A nanobody against an SRPBCC family protein from Evansella

The starting design is a 113-residue nanobody (VHH) that sits against a largely helical surface of an SRPBCC family protein from Evansella, using all three CDR loops and part of its framework. Every structure and effect described here is a prediction, and none rests on a binding measurement.

Target sequence: MAKGRFEYKTVIKKDRRLVWDFFSDPANLQKITSFPRVQVIRDSEQEERIKIKLNFFLFRITWYAVITEKRDQDYFIDEGDNLPFPLRHWKHTHQFESSGTGTIMTDKVEYRAFAPDFLVKMMLILMFKSREKKIRSIFRWI

Starting nanobody: QVQLQESGGGLVQPGGSLRLSCAASGTIDSLTFAGWYRQAPGKERELVASIIVKDRLKYAESVEGRFTISRDNVKNTLYLQMNSLKPEDTAMYYCRDFFSESWGQGTQVTVSS

Predicted complex (target, then binder):
Amino acid sequence: MAKGRFEYKTVIKKDRRLVWDFFSDPANLQKITSFPRVQVIRDSEQEERIKIKLNFFLFRITWYAVITEKRDQDYFIDEGDNLPFPLRHWKHTHQFESSGTGTIMTDKVEYRAFAPDFLVKMMLILMFKSREKKIRSIFRWI
Amino acid sequence: QVQLQESGGGLVQPGGSLRLSCAASGTIDSLTFAGWYRQAPGKERELVASIIVKDRLKYAESVEGRFTISRDNVKNTLYLQMNSLKPEDTAMYYCRDFFSESWGQGTQVTVSS
Repeated sequence: MAKGRFEYKTVIKKDRRLVWDFFSDPANLQKITSFPRVQVIRDSEQEERIKIKLNFFLFRITWYAVITEKRDQDYFIDEGDNLPFPLRHWKHTHQFESSGTGTIMTDKVEYRAFAPDFLVKMMLILMFKSREKKIRSIFRWI
Repeated sequence: QVQLQESGGGLVQPGGSLRLSCAASGTIDSLTFAGWYRQAPGKERELVASIIVKDRLKYAESVEGRFTISRDNVKNTLYLQMNSLKPEDTAMYYCRDFFSESWGQGTQVTVSS
């Protein structure tokens, strides 16, 4: 069973309030994630619990994400609920820090999975690099 | 895949008004994060007005107070109301959906006496 931590930093040349408002809305994250493709389905009864479908081209997984902690403009944490095999644990911290006139967004992921650790990290790298490219392209025009 | 269609351009006298429209197809929530750009002959394409996160509006200084961006959620249409038009507003006007990064074909606005 792989137990690991992963961190990815994205520098965005926009103020922290704008970056926070953008990324703290799950619908926006869905729209900027090219790989894996993400579908967010809100629970009509509970906004903090979100069904997420991920499409990795060759396979698909479905799980629930629950926002467990949120501090305006500082960070928020989502945790996996009803995780499908091979995932056993998933905790994702989204941190936001001002840096000059821009913002550093740090994604910290803690996971456990019945999968080789290097494969999990490779998938995470691909996902966050793809997202970063999309973010830079979109935010250039704002 | 979002497809954008601009309309409402034309020839108008200085001090006149025009209303541009941008109709979107392809997704239900298109143009929630979107804007209007313009390009005059020999110049770079520039931001005119945009709707950004949490429905905040942003305007270029050259048009603030004269232009108003708005959106009709039912029609999935983005608007640009242009008042007190000046010759320097003459340009091709483009609609952009930021999420899909799509551009429309553009609509010409010409302000001349």

Residues are numbered sequentially along each chain, not by an antibody scheme. The nanobody's Y37, R96, F98 and W103 gather around target W141, while its F99 lies against target F22, N28, K31 and I32. In CDR2, V53 rests on target D21 and F22, and K54 and R56 form salt bridges with D21. Nanobody D29 and E101 pair with target K31 and K134, respectively. Each variant is compared with the baseline, the best design up to that point.

The CDR3 substitution F98V is expected to hurt. Phenylalanine lies against target W141, whereas valine touches I138 and I142 instead, and the salt bridge from nanobody R56 to target D21 disappears. A small branched side chain is probably a poor replacement for an aromatic ring beside the broad face of tryptophan. F98 stays.

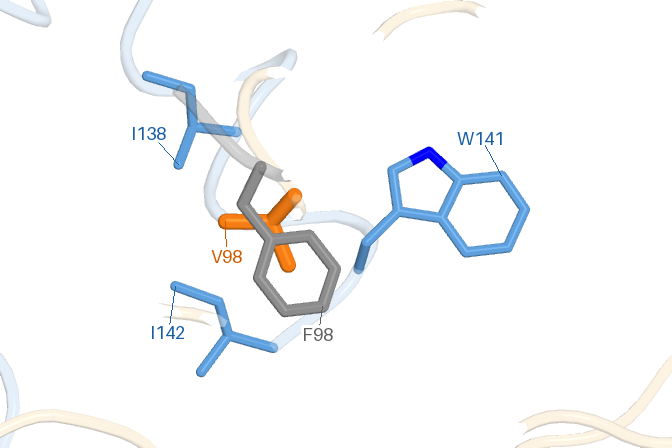
F98V near target I138, W141 and I142, with the old side chain in gray, the new one in orange and target residues in blue. These views use one predicted model apiece and draw its polar contacts as dashes; the text goes by what most predictions agree on, which may be fewer bonds.

With V53P in CDR2, predicted affinity rises. Proline keeps valine's contacts with target D21 and F22 and adds L18, which the neighboring nanobody I52 now reaches too. Nanobody K54 loses its salt bridge to D21, but the compact ring, which also restricts the backbone, appears to fit well enough to compensate. This variant becomes the baseline.

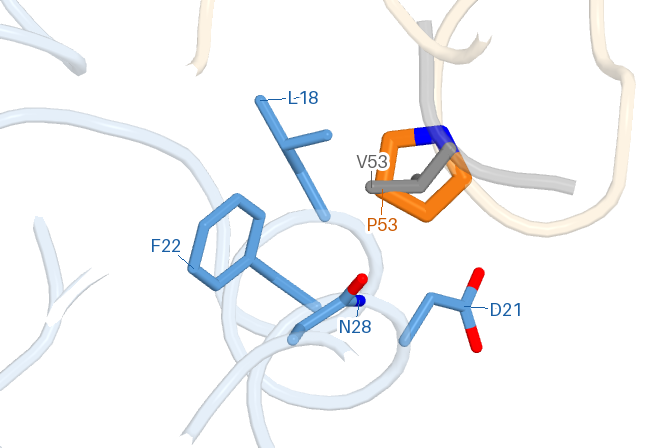
V53P with target L18, D21, F22 and N28.

P53Y, at the same position, is predicted to bind much more weakly. Tyrosine still touches target D21 and makes a hydrogen bond to D25, but it gives up L18 and F22. The site seems to suit a compact side chain better than a large ring, even one that finds a polar partner. Proline is retained.

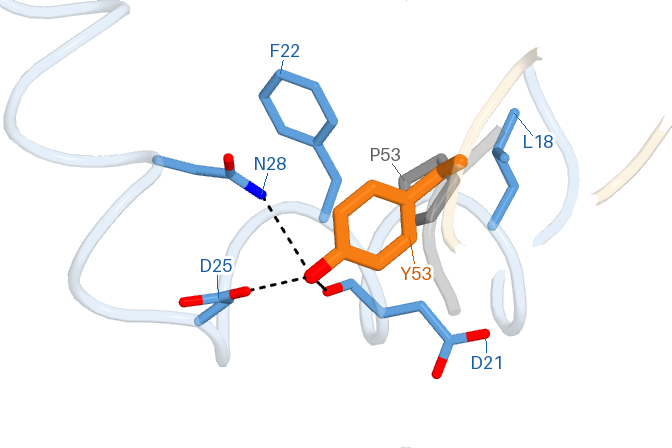
P53Y with target L18, D21, F22, D25 and N28.

When CDR2 takes the substitution R56Y, the modelled interface deteriorates sharply. Arginine lies along target R17 and forms a salt bridge with D21, which neutral tyrosine cannot do. The lost charge is a plausible cause, though the variant's placement is too uncertain to describe new contacts. The baseline stands.

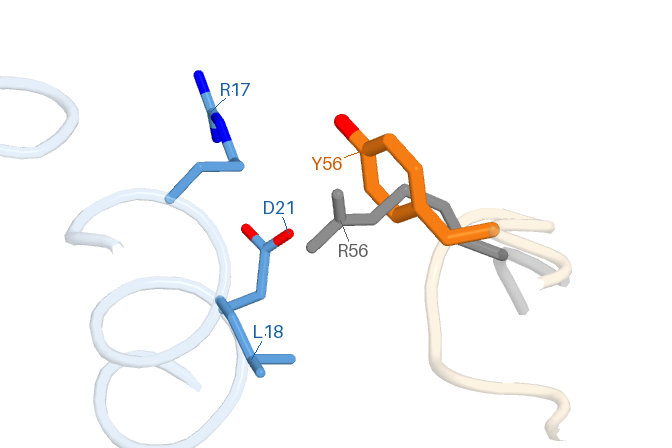
R56Y with target R17, L18 and D21.

D29Y in CDR1 lowers predicted affinity. Aspartate only grazes target K31 in this baseline, and tyrosine settles against it. Elsewhere, however, nanobody E101 loses its contacts with target K134 and I138, and nanobody K58 loses a hydrogen bond to the backbone of target I142. The ring may gain its local contact at the expense of the wider fit, and it is not kept.

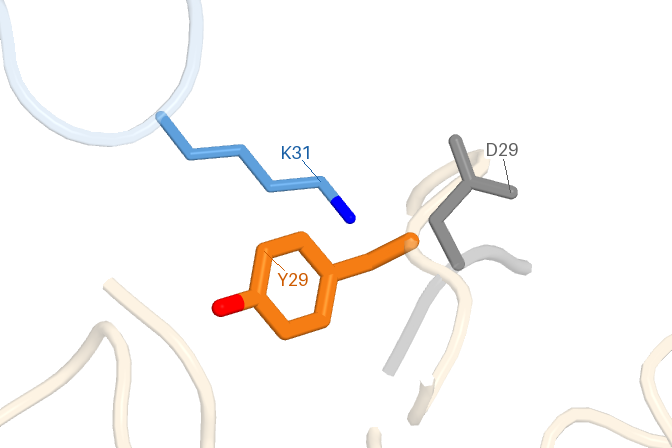
D29Y beside target K31.

Predicted affinity falls with F99V in CDR3. Valine preserves the backbone hydrogen bond to target K134 and the contact with K31, but no longer reaches F22, N28 or I32. Both side chains are nonpolar, which suggests that the size and shape of phenylalanine matter here. F99 remains.

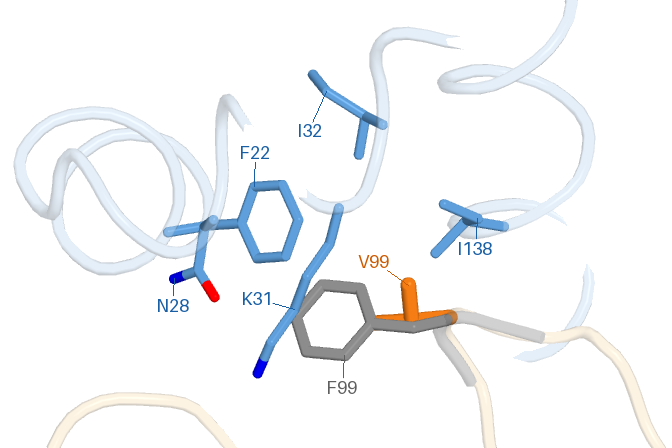
F99V among target F22, N28, K31, I32 and I138.

The CDR2 substitution R56S is expected to hurt severely. Short, neutral serine makes no lasting contact in place of arginine's hold on target R17 and D21, and nanobody P53 comes away from L18, D21 and F22 as well. Taken with the tyrosine result, this suggests that a long, positively charged side chain anchors the loop. Arginine stays.

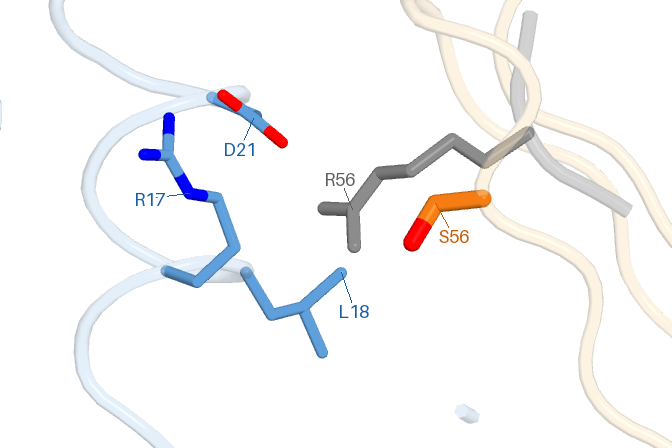
R56S with target R17, L18 and D21.

The modelled interface improves with F33L in CDR1. In the baseline, phenylalanine merely brushes target N28, while leucine fits against F22. Nanobody F99 also reaches target I138, and D29 gains a backbone hydrogen bond to target K31, although K58 loses its hydrogen bond to I142 and E101 its contacts with K134 and I138. The smaller, more flexible side chain probably lets the neighboring nonpolar groups settle together. L33 joins P53 in the baseline.

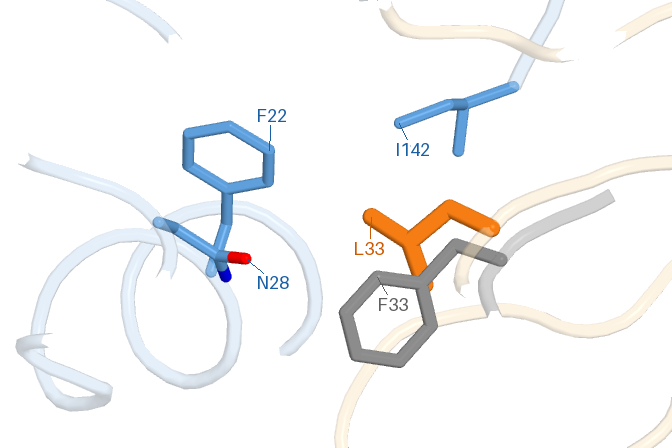
F33L with target F22, N28 and I142.

T32S, next door in CDR1, leaves predicted affinity about the same. Either hydroxyl makes a hydrogen bond to target K31, so threonine's extra methyl group seems to add little. The salt bridge between nanobody D29 and K31 drops out without evident cost. The baseline keeps threonine.

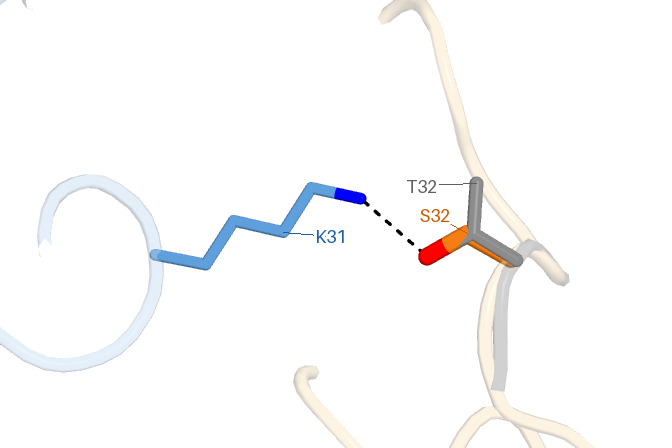
T32S beside target K31.

D29L in CDR1 is expected to make little difference. Aspartate has both a salt bridge and a backbone hydrogen bond to target K31 in this baseline, and leucine holds no stable contact, while nanobody E101 regains its salt bridge with target K134. One ion pair may offset the other. The earlier setback with tyrosine is thus hard to blame on lost charge alone. D29 is retained.

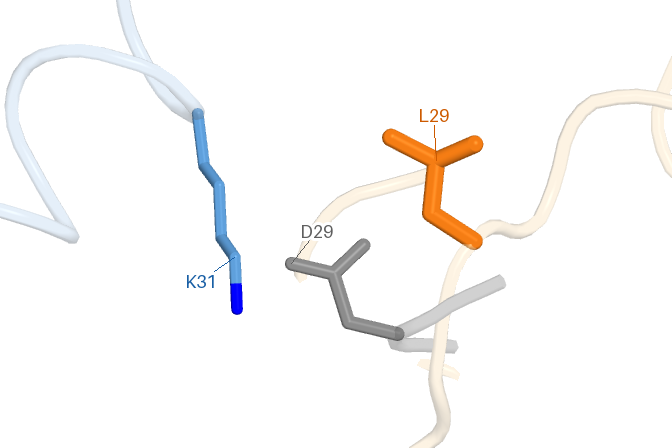
D29L beside target K31.

P53Y, now made in CDR2 of the baseline carrying L33, brings a steep fall in predicted affinity. Proline sits against target L18, D21 and F22, whereas the tyrosine variant cannot be placed reliably. The smaller residue at nanobody position 33 does not appear to make tyrosine any easier to accommodate, and proline stays.

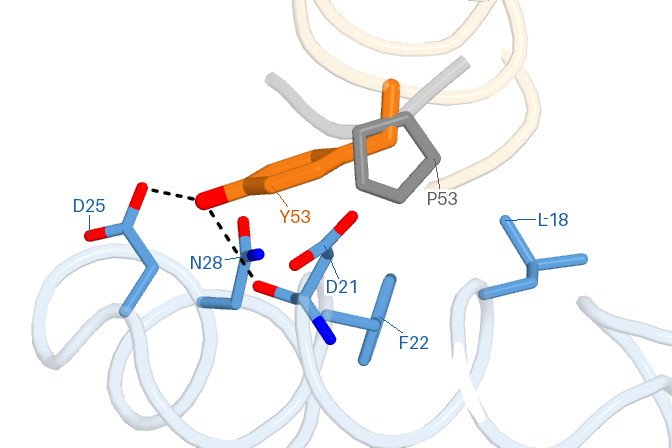
P53Y with target L18, D21, F22, D25 and N28.

A variant with F99D in CDR3 is predicted to bind more weakly. Aspartate still touches target K31 and forms a salt bridge with K134, but the backbone hydrogen bond to K134 goes, along with the contacts to F22, N28, I32 and I138. Nanobody D29 also loses its bonds to K31. As with valine, a short side chain probably leaves this largely nonpolar patch uncovered, and the new ion pair does not repay the loss. F99 is kept.

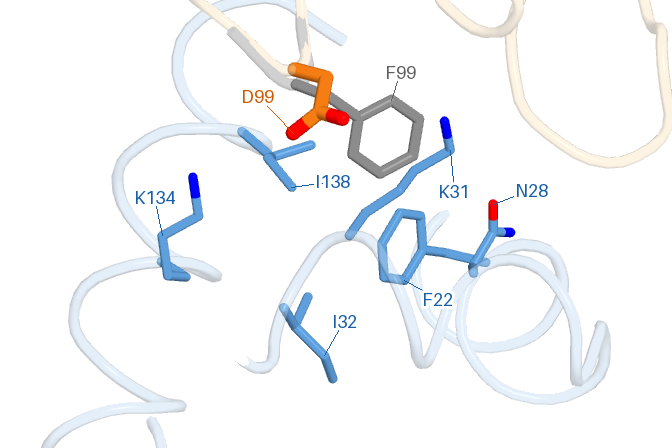
F99D among target F22, N28, K31, I32, K134 and I138.

F98Y in CDR3 is expected to help. Tyrosine keeps an aromatic ring on target W141 but leaves I142, which now contacts nanobody I52 and makes a backbone hydrogen bond with nanobody K58. K58 also moves away from the like charge of target K14, while nanobody Y37 loses its hydrogen bond to the W141 backbone. The added hydroxyl has no evident target partner, so the benefit may come from these surrounding adjustments. Y98 enters the baseline.

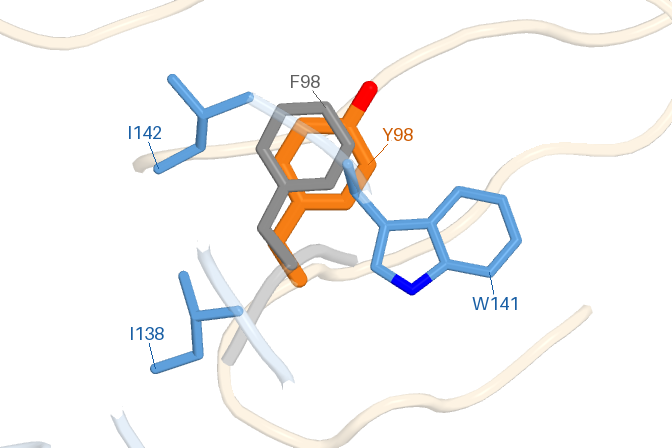
F98Y with target I138, W141 and I142.

Predicted affinity is essentially unchanged by K54G in CDR2. Lysine rests against target D21 without a salt bridge in this baseline, and glycine scarcely touches it. With nanobody R56 already pairing with D21, the lysine side chain seems dispensable, but removing it offers no advantage and the baseline stands.

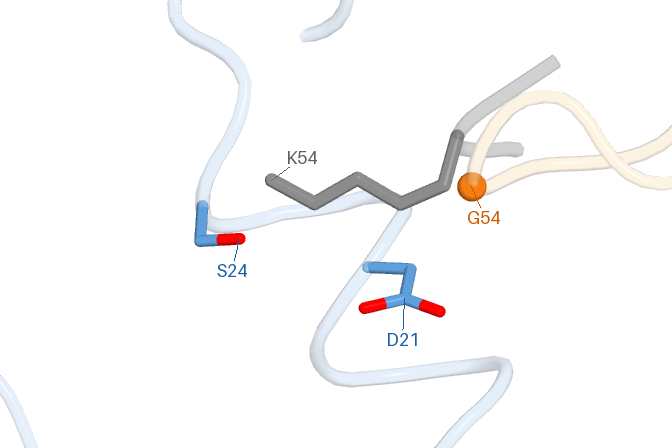
K54G with target D21 and S24.

With P53F in CDR2, predicted affinity decreases greatly. Phenylalanine keeps proline's contacts with target L18, D21 and F22, losing only I142, and nanobody Y37 and E101 even regain polar bonds to the target. These contacts do not explain so large a drop. Since tyrosine fares similarly, aromatic bulk or the loss of proline's backbone constraint is a likelier cause than tyrosine's hydroxyl. Proline remains.

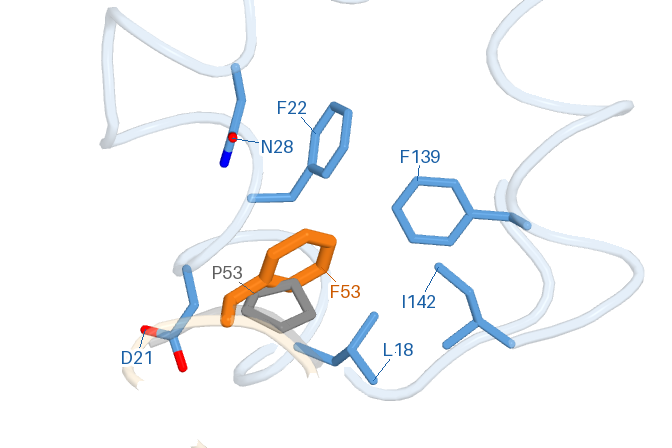
P53F with target L18, D21, F22, N28, F139 and I142.

The best design overall carries F33L, V53P and F98Y. It is predicted to bind far more tightly than the starting nanobody, and its interface is modelled with confidence.

Final nanobody: QVQLQESGGGLVQPGGSLRLSCAASGTIDSLTLAGWYRQAPGKERELVASIIPKDRLKYAESVEGRFTISRDNVKNTLYLQMNSLKPEDTAMYYCRDYFSESWGQGTQVTVSS

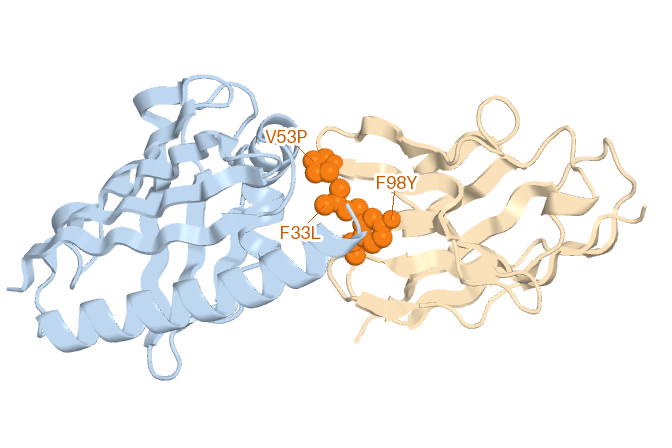
The whole final complex, with the target in pale blue, the nanobody in pale orange and the side chains that differ from the start as orange spheres.

For this target, the predictions favor close-fitting nonpolar side chains around F22, an aromatic ring against W141 and a positive partner for D21. On the nanobody, that means proline at 53 against target L18, D21 and F22, leucine at 33 against F22, and phenylalanine at 99 spanning F22, N28, K31, I32 and I138. Position 98 does best with tyrosine, which joins nanobody Y37, R96 and W103 around target W141, and position 56 calls for arginine to pair with target D21.

Nanobody positions 29, 32 and 54 are more forgiving, accepting leucine, serine and glycine, respectively, with little predicted change. The predictions weigh most heavily against aromatic residues at 53 and neutral replacements for R56, and they also disfavor short side chains at 98 or 99 and tyrosine at 29.